A glutamate sits at the very end of a helix in the MTTase N-terminal domain of RimO, the ribosomal protein uS12 methylthiotransferase of Bacteroides fragilis. Flanked by isoleucines, it belongs to a largely helical site that mixes acidic and nonpolar side chains. Here we compare variants of a nanobody (VHH) modelled against that site.

The target sequence: KTIDIITLGCSKNLVDSEQLMRQLEEAGYDVTHDSEKPTGEIAVINTCGFIGDAKEESINMILEFAQEKEEGNLEKLFVMGCLSERYLKELAIEIPQVDKFYGKFNWKGLLQDLGKAYH

The starting nanobody: EVKLVESGGGLVQPGGSLRLSCAASGGVARRTGIGWYRQTPGKQRDLVADIWNNGTINYGDSVKGRFTISRDNTKNTVYLQMNSLKPEDTAVYYCARKFFLNLGGVRTVYSYWGQGTQVTVSS

This is the structural model for those sequences.
């Protein structure tokens, strides 16, 4: 299975993404970082919403990847990070193509869910 | 990448008609729509017409009664029928996919644009 990791915003999100990538590689996934379009079967967007521009960038990225999933170019789409944490319930209602929204620092929950889905 | 392909532009005499087409695959947000906008050099893009997934249709004041927006779901295509064309309708016409999101009580429309098609109304 190939996973795209998209990291938005600050250097703290990059650290979280790097930890997630390391764990996914240990679990046997092929991981690609910051591709503009889906290159794999699964995509994880690590969002930032600390400032207005980061919020807009994060929402636009979610919508773009959700469109790719709707068109069949992506099997699973996951969203994490602080924008996701702040608007988790609202985003889940508004963009149902996203398979699950996670809060920030929740890469362990994501790994667990992936293990159940693809184990 | 949002996939929008516009076609149908061209040169037409005043009083003539054109039909613009926007091939657009399905929307992703709960509330999504397709809009036609137009732009003349040096000006901002103006809404011409839009159609939303709940069937709501809106028209700009200057085109009401002359233009009709419609959707063919079997072809994933939105049409703009332009009748009674005037020289002031000359512009680049853009198709846009629109997503209406309500986050934290704030309603925002997010737009993704096609490349545009030229419409020229001239003798």
């Amino acid at each position: 299975k190939t996973i795209d990791i998209i990291t938005l915003g600050c250097s703290k999100n990059l650290v979280d993404s790097e930890q997630l990538m390391r764990q996914l590689e240990e679990a046997g996934y092929d991981v690609t970082h910051d591709s503009e379009k889906p290159t794999g079967e699964i995509a994880v967007i690590n969002t930032c919403g600390f400032i207005g521009d980061a919020k807009e960038e994060s929402i636009n990225m979610i919508l773009e990847f959700a469109q790719e999933k709707e068109e069949g170019n992506l099997e699973k789409l996951f969203v994490m990070g602080c924008l996701s944490e702040r608007y988790l319930k609202e985003l889940a209602i508004e963009i149902p193509q996203v398979d699950k929204f996670y809060g920030k620092f929740n890469w362990k929950g994501l790994l667990q869910d992936l293990g159940k889905a693809y184990h | 990448e949002v996939k929008l392909v516009e076609s149908g532009g061209g040169l037409v005499q005043p009083g003539g008609s054109l039909r613009l087409s926007c091939a657009a695959s399905g929307g992703v947000a709960r509330r999504t729509g397709i809009g036609w906008y137009r732009q003349t050099p040096g000006k901002q893009r103006d809404l011409v017409a839009d159609i939303w997934n709940n069937g709501t249709i809106n028209y700009g004041d200057s085109v009401k009664g002359r233009f009709t927006i419609s959707r063919d779901n079997t072809k994933n295509t939105v049409y703009l029928q332009m009748n009674s064309l005037k020289p002031e309708d000359t512009a680049v016409y853009y198709c846009a996919r629109k997503f209406f999101l309500n986050l934290g009580g704030v309603r925002t429309v997010y737009s993704y644009w096609g490349q545009g098609t030229q419409v020229t109304v001239s003798s």

All the structures and outcomes below are predicted by computation, and none has been measured. Numbering is sequential along each chain, with no antibody scheme, which makes that glutamate the target's E94. Mutations are always in the binder, and each mutant is compared with its parent, the best design so far.

## N102R

N102 in CDR3 only grazes the target's E90 and E94, so what does arginine do beside these acids? N102R is predicted to destabilize the complex. The mutant has no reliable pose, leaving no contacts to explain why an apparent charge match fails to help.

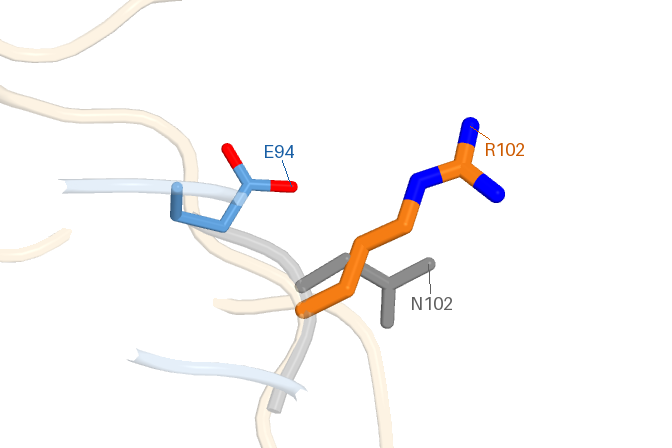
N102R beside target E94, with the old side chain in gray, the new one in orange and the target in blue. In every panel, a dashed line is a polar contact in that particular model; a bond that most other predictions lack is treated as absent in the text.

## V28T

V28 in CDR1 rests against the target's A66, Q67, E70 and Q97, with a backbone hydrogen bond to Q97. Can the similarly shaped threonine stand in? With V28T, the modelled interface deteriorates and the binder's placement becomes uncertain. Threonine trades a methyl for a hydroxyl, which probably suits this snug spot poorly.

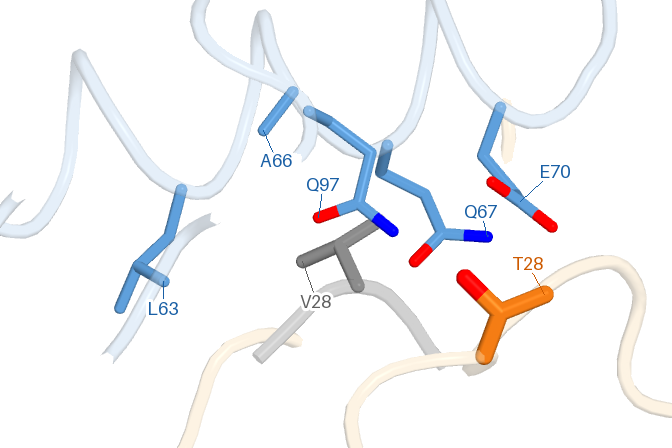
V28T laid onto the parent's pose, with target L63, A66, Q67, E70 and Q97.

## Y110I

The ring of Y110 in CDR3 lies across the target's E56, I59 and L63. Will another hydrophobic side chain do? Y110I is predicted to destabilize the complex, and no dependable pose emerges. Isoleucine may be too short to cover the same stretch of helix.

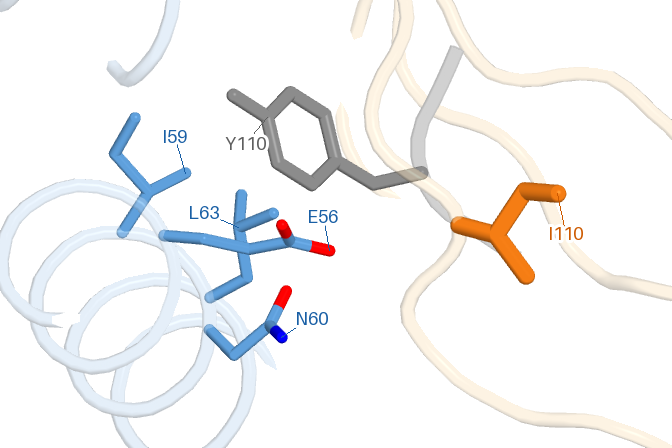
Y110I with target E56, I59, N60 and L63.

## N102T and R107E

In CDR3, N102 skims the target's E90 and E94, while R107 makes no lasting contact. What happens when N102T and R107E come together? The modelled interface improves, and this mutant becomes the parent.

T102 makes a backbone hydrogen bond to target E94, and the binder's L101 now meets target I95. The loop may sit more favorably, though neither mutation can be credited alone.

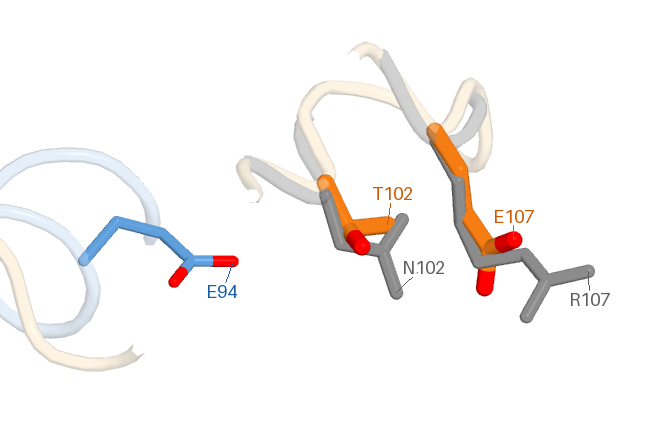
N102T and R107E, shown with target E94.

## A29L

A29 in CDR1 lightly brushes the target's L63, E94 and Q97. Is there room for leucine? A29L is predicted to destabilize the complex severely, and the mutant cannot be placed with confidence. Light contact need not mean spare room: this position probably requires a small residue.

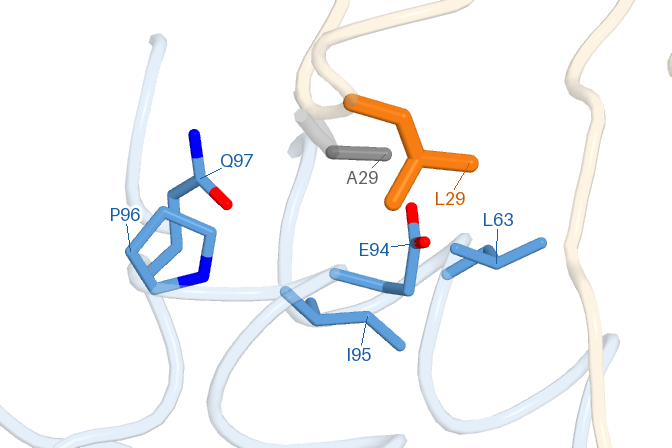
A29L among target L63, E94, I95, P96 and Q97.

## Y110I in the new parent

Y110 now hydrogen-bonds to the target's E56 as well as lying against E56, I59 and L63. How does Y110I fare in this background? Again the modelled interface deteriorates.

Isoleucine still touches target E56 and I59 but loses L63 and the hydrogen bond, suggesting that tyrosine's reach and hydroxyl matter. The binder's V2 and S25 also lose their contacts with target Q67.

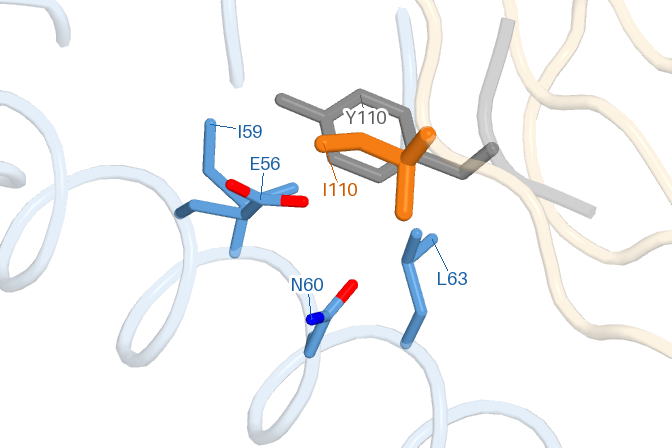
Y110I in the new parent, with target E56, I59, N60 and L63.

## G104D and Y110T

The backbone of G104 in CDR3 hydrogen-bonds to the target's E90, and Y110 covers its E56, I59 and L63. What comes of pairing G104D with Y110T? Together they are predicted to destabilize the complex.

D104 forms a salt bridge with target R86 and a hydrogen bond to target Y87, but T110 hardly reaches target E56 and N60. Elsewhere in the binder, R31 and F99 gain contacts while V2 and S25 lose some. Losing the ring may outweigh the gains, although the mutations' effects cannot be separated.

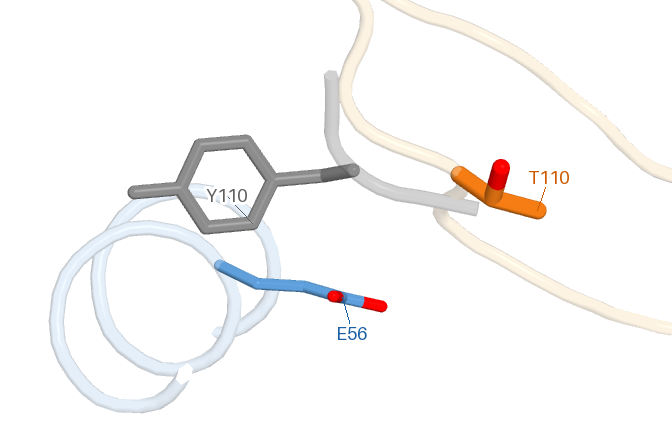
Y110T beside target E56, with the parent laid onto the mutant's pose.

## A29N

Would polar asparagine suit the place where A29 just reaches the target's L63, E94 and Q97? The modelled interface deteriorates with A29N.

N29 hydrogen-bonds to the backbone of target E94, but the binder's R30 loses its own backbone bond and salt bridge to that residue, and its V28 leaves target E70. The larger side chain seems to gain a bond at its neighbors' expense.

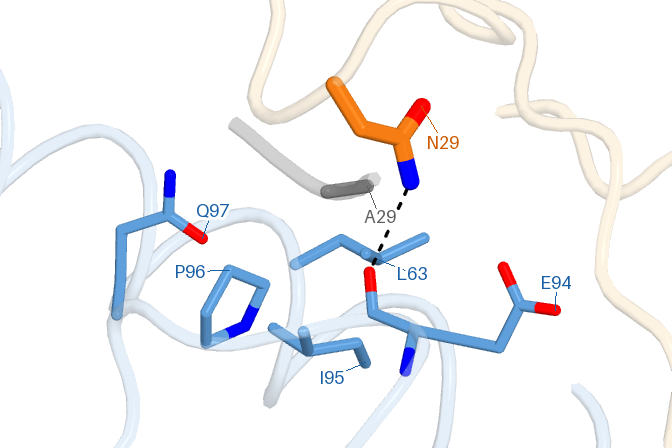
A29N with target L63, E94, I95, P96 and Q97.

## V28N

V28 nestles against the target's A66, Q67, E70 and Q97. How does an amide fare there? V28N is predicted to destabilize the complex greatly, leaving no trustworthy pose. As with threonine, the likely cost is taking a polar group out of water without giving it a good partner.

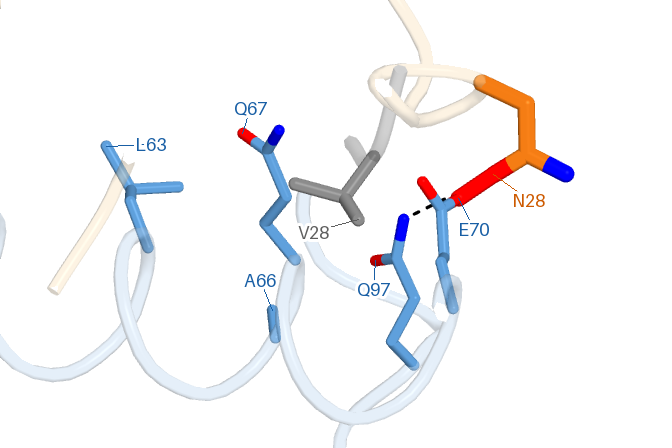
V28N with target L63, A66, Q67, E70 and Q97.

## R30L

R30 in CDR1 leans on the target's E94, forming a salt bridge and a backbone-to-backbone hydrogen bond with it. Can leucine take its place? Under R30L, the modelled interface deteriorates.

L30 keeps only the backbone bond, and the binder's S25 loses its bond to target Q67. Arginine's charge and reach probably both contribute.

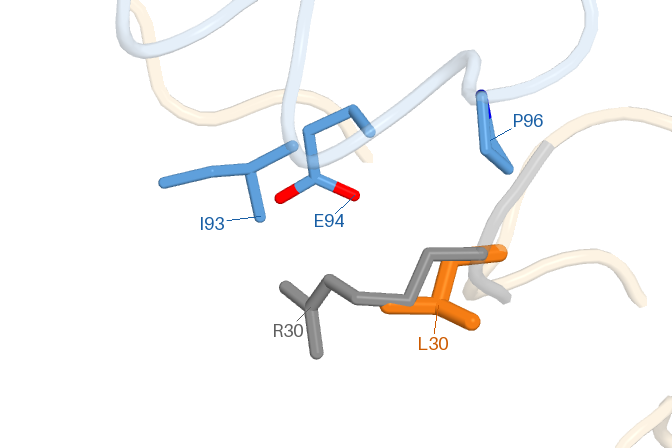
R30L beside target I93, E94 and P96.

## T102K

T102 hydrogen-bonds through its backbone to the target's E94. Does lysine change anything? T102K leaves the modelled interface about as good as before, and the parent keeps threonine.

K102 makes the same backbone bond and adds no salt bridge. Its tolerance here suggests that positive charge alone does not account for the arginine result.

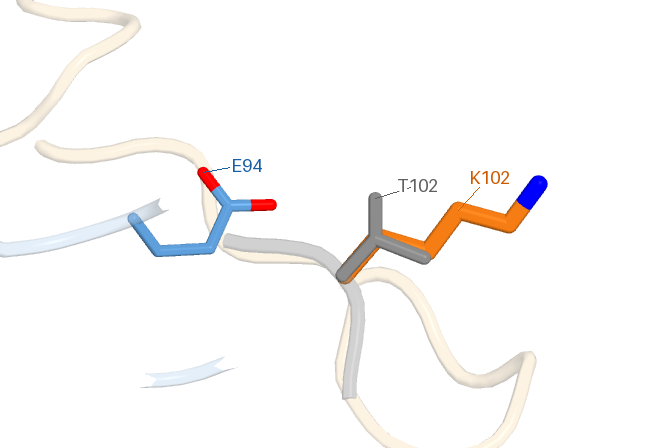
T102K beside target E94.

## F100L

F100 in CDR3 has only glancing contact with the target's E94. Does swapping its ring for leucine matter? The modelled interface improves greatly, and F100L is carried forward.

L100 makes the same faint contact, so the contacts do not explain the gain. An effect on the loop's own shape is one possibility.

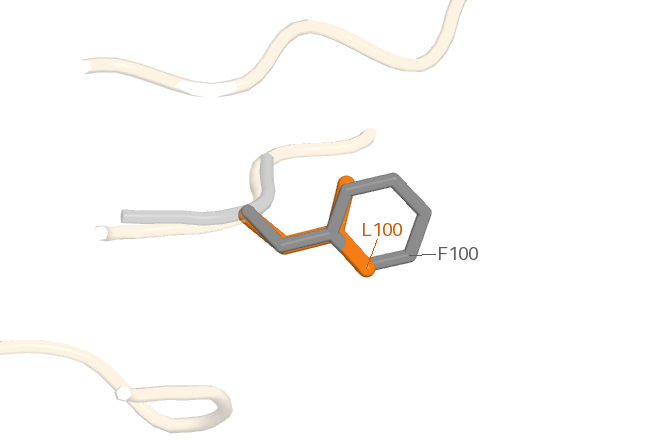
F100L, with no target residue close enough to be drawn.

## Y112V

Y112 in CDR3 hydrogen-bonds to the backbone and side chain of the target's N60 and lies along its L63, E64 and Q67. What if valine replaces it? Y112V is predicted to destabilize the complex.

V112 makes no steady contact, probably because it is too short. The binder's L101 picks up target I59, but its E1 loses links to target K37 and E68, and its Y110 loses the hydrogen bond to target E56.

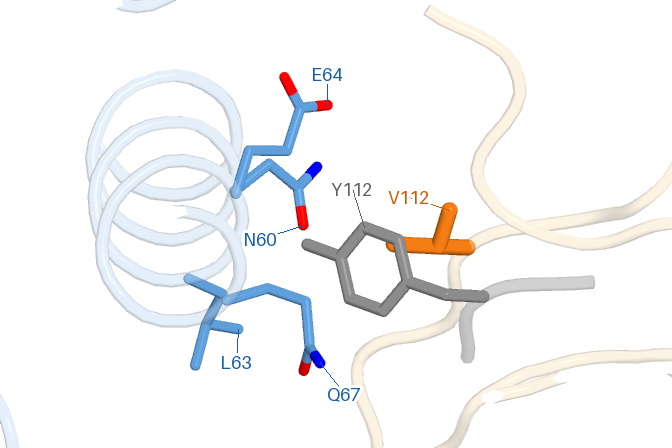
Y112V with target N60, L63, E64 and Q67.

## L100Y

L100 scarcely meets the target's E94, so how does tyrosine behave in its place? With L100Y, the modelled interface deteriorates sharply, and no convincing pose is found. Leucine now outranks both aromatics, hinting that a bulky ring here disturbs CDR3.

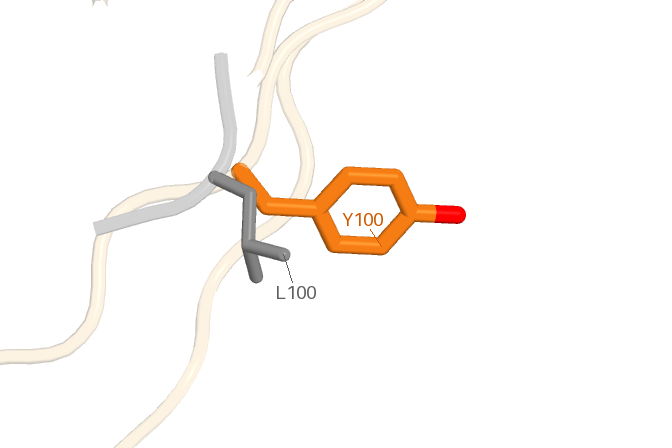
L100Y, with no target residue near enough to show.

## R30N

R30 touches the target's I93 and holds its E94 through packing, a salt bridge and a backbone hydrogen bond. Is a neutral polar residue enough? R30N is predicted to destabilize the complex by a wide margin.

N30 retains the backbone bond and packing with target E94 but loses the salt bridge and target I93. Like leucine, it points to a need for a long, positive side chain.

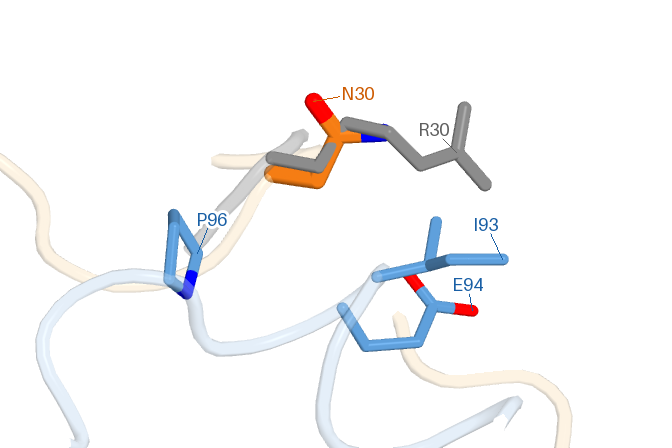
R30N beside target I93, E94 and P96.

## A29H and Y110N

A29 sits at the fringe of the target's E94, I95 and P96, while Y110 bonds to its E56 and covers its I59 and L63. What do A29H and Y110N do together? The modelled interface deteriorates badly, and the pose is uncertain. Crowding at 29 and lost coverage at 110 would both fit earlier mutants, but their shares are unknown.

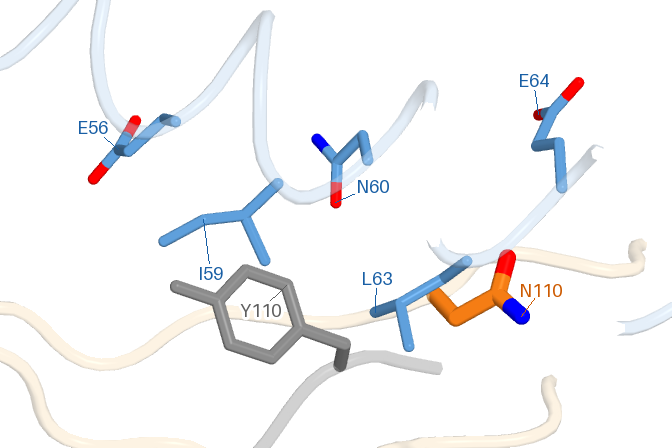
Y110N with target E56, I59, N60, L63 and E64.

## F99M

F99 in CDR3 presses against the target's L63 and Q67. Can flexible methionine do the same job? F99M is predicted to destabilize the complex.

M99 keeps target L63 but not Q67, and the binder's Y112 trades a hydrogen bond to target N60 for one to the backbone of target E64. A broad, rigid ring probably fills this space better.

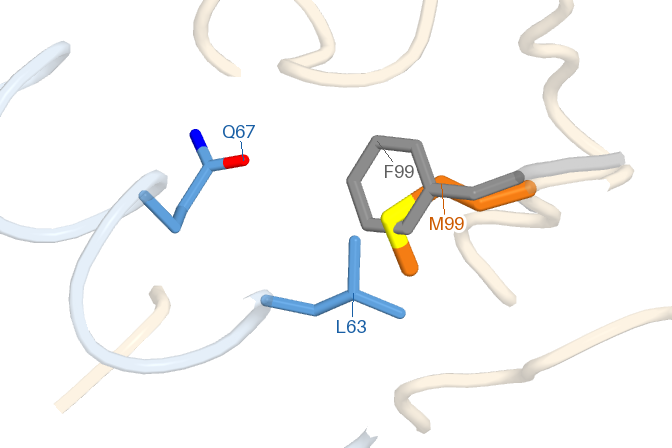
F99M against target L63 and Q67.

## V28A

In this parent, V28 contacts the target's A66, Q67 and E70. What does trimming it to alanine do? V28A is predicted to stabilize the complex, and it is kept.

A28 fits against target A66, Q67 and Q97, with a backbone hydrogen bond to Q67. The binder's R97 gains a salt bridge with target E71 and its L101 reaches target L63 and E94, though its Y112 leaves L63. A smaller side chain that stays nonpolar may let CDR1 settle closer.

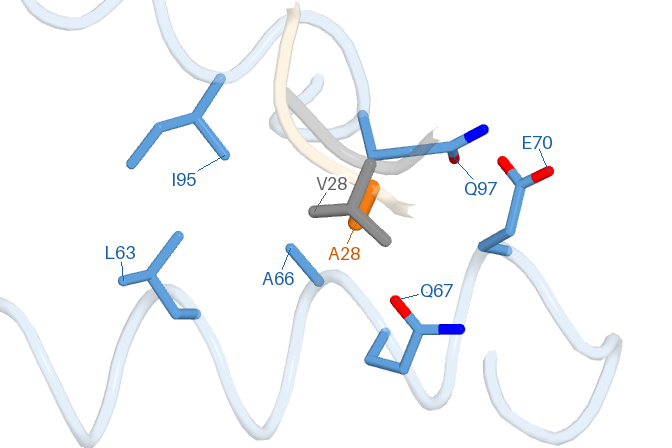
V28A with target L63, A66, Q67, E70, I95 and Q97.

## What this target wants

The best design overall carries V28A, F100L, N102T and R107E. Its interface is confidently modelled and improves greatly on that of the start.

Its sequence: EVKLVESGGGLVQPGGSLRLSCAASGGAARRTGIGWYRQTPGKQRDLVADIWNNGTINYGDSVKGRFTISRDNTKNTVYLQMNSLKPEDTAVYYCARKFLLTLGGVETVYSYWGQGTQVTVSS

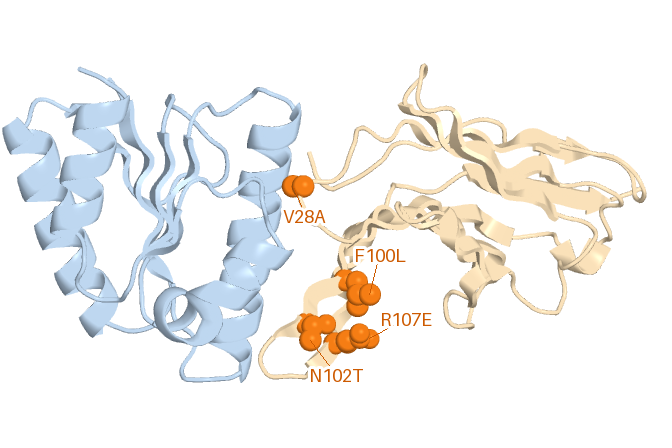
The whole final complex, with the target in pale blue, the binder in pale orange and the side chains that differ from the start as orange spheres.

In CDR1, the predictions favor small, nonpolar residues at 28 and 29, with alanine the best tried at each, followed by R30 to pair with the target's E94. Nearby, the binder's E1, S25, G26 and R97 supply polar contacts around target Q67 and E71.

In CDR3, they favor aromatics facing the target's helix: F99 on target L63, Y110 across target E56, I59 and L63, and Y112 bonded to target N60. Position 100 prefers leucine despite hardly touching the target. The binder's L101 and L103, never varied, cover nonpolar surface, while the backbones of its T102 and G104 bond to target E94 and E90.

The predictions argue against polar residues at 28, larger ones at 29, aromatics at 100, and giving up R30 or the rings at 99, 110 and 112. Acidic as the site is, adding positive charge at 102 brings no predicted benefit, so a charge seems most useful where it can reach a partner, as R30 does.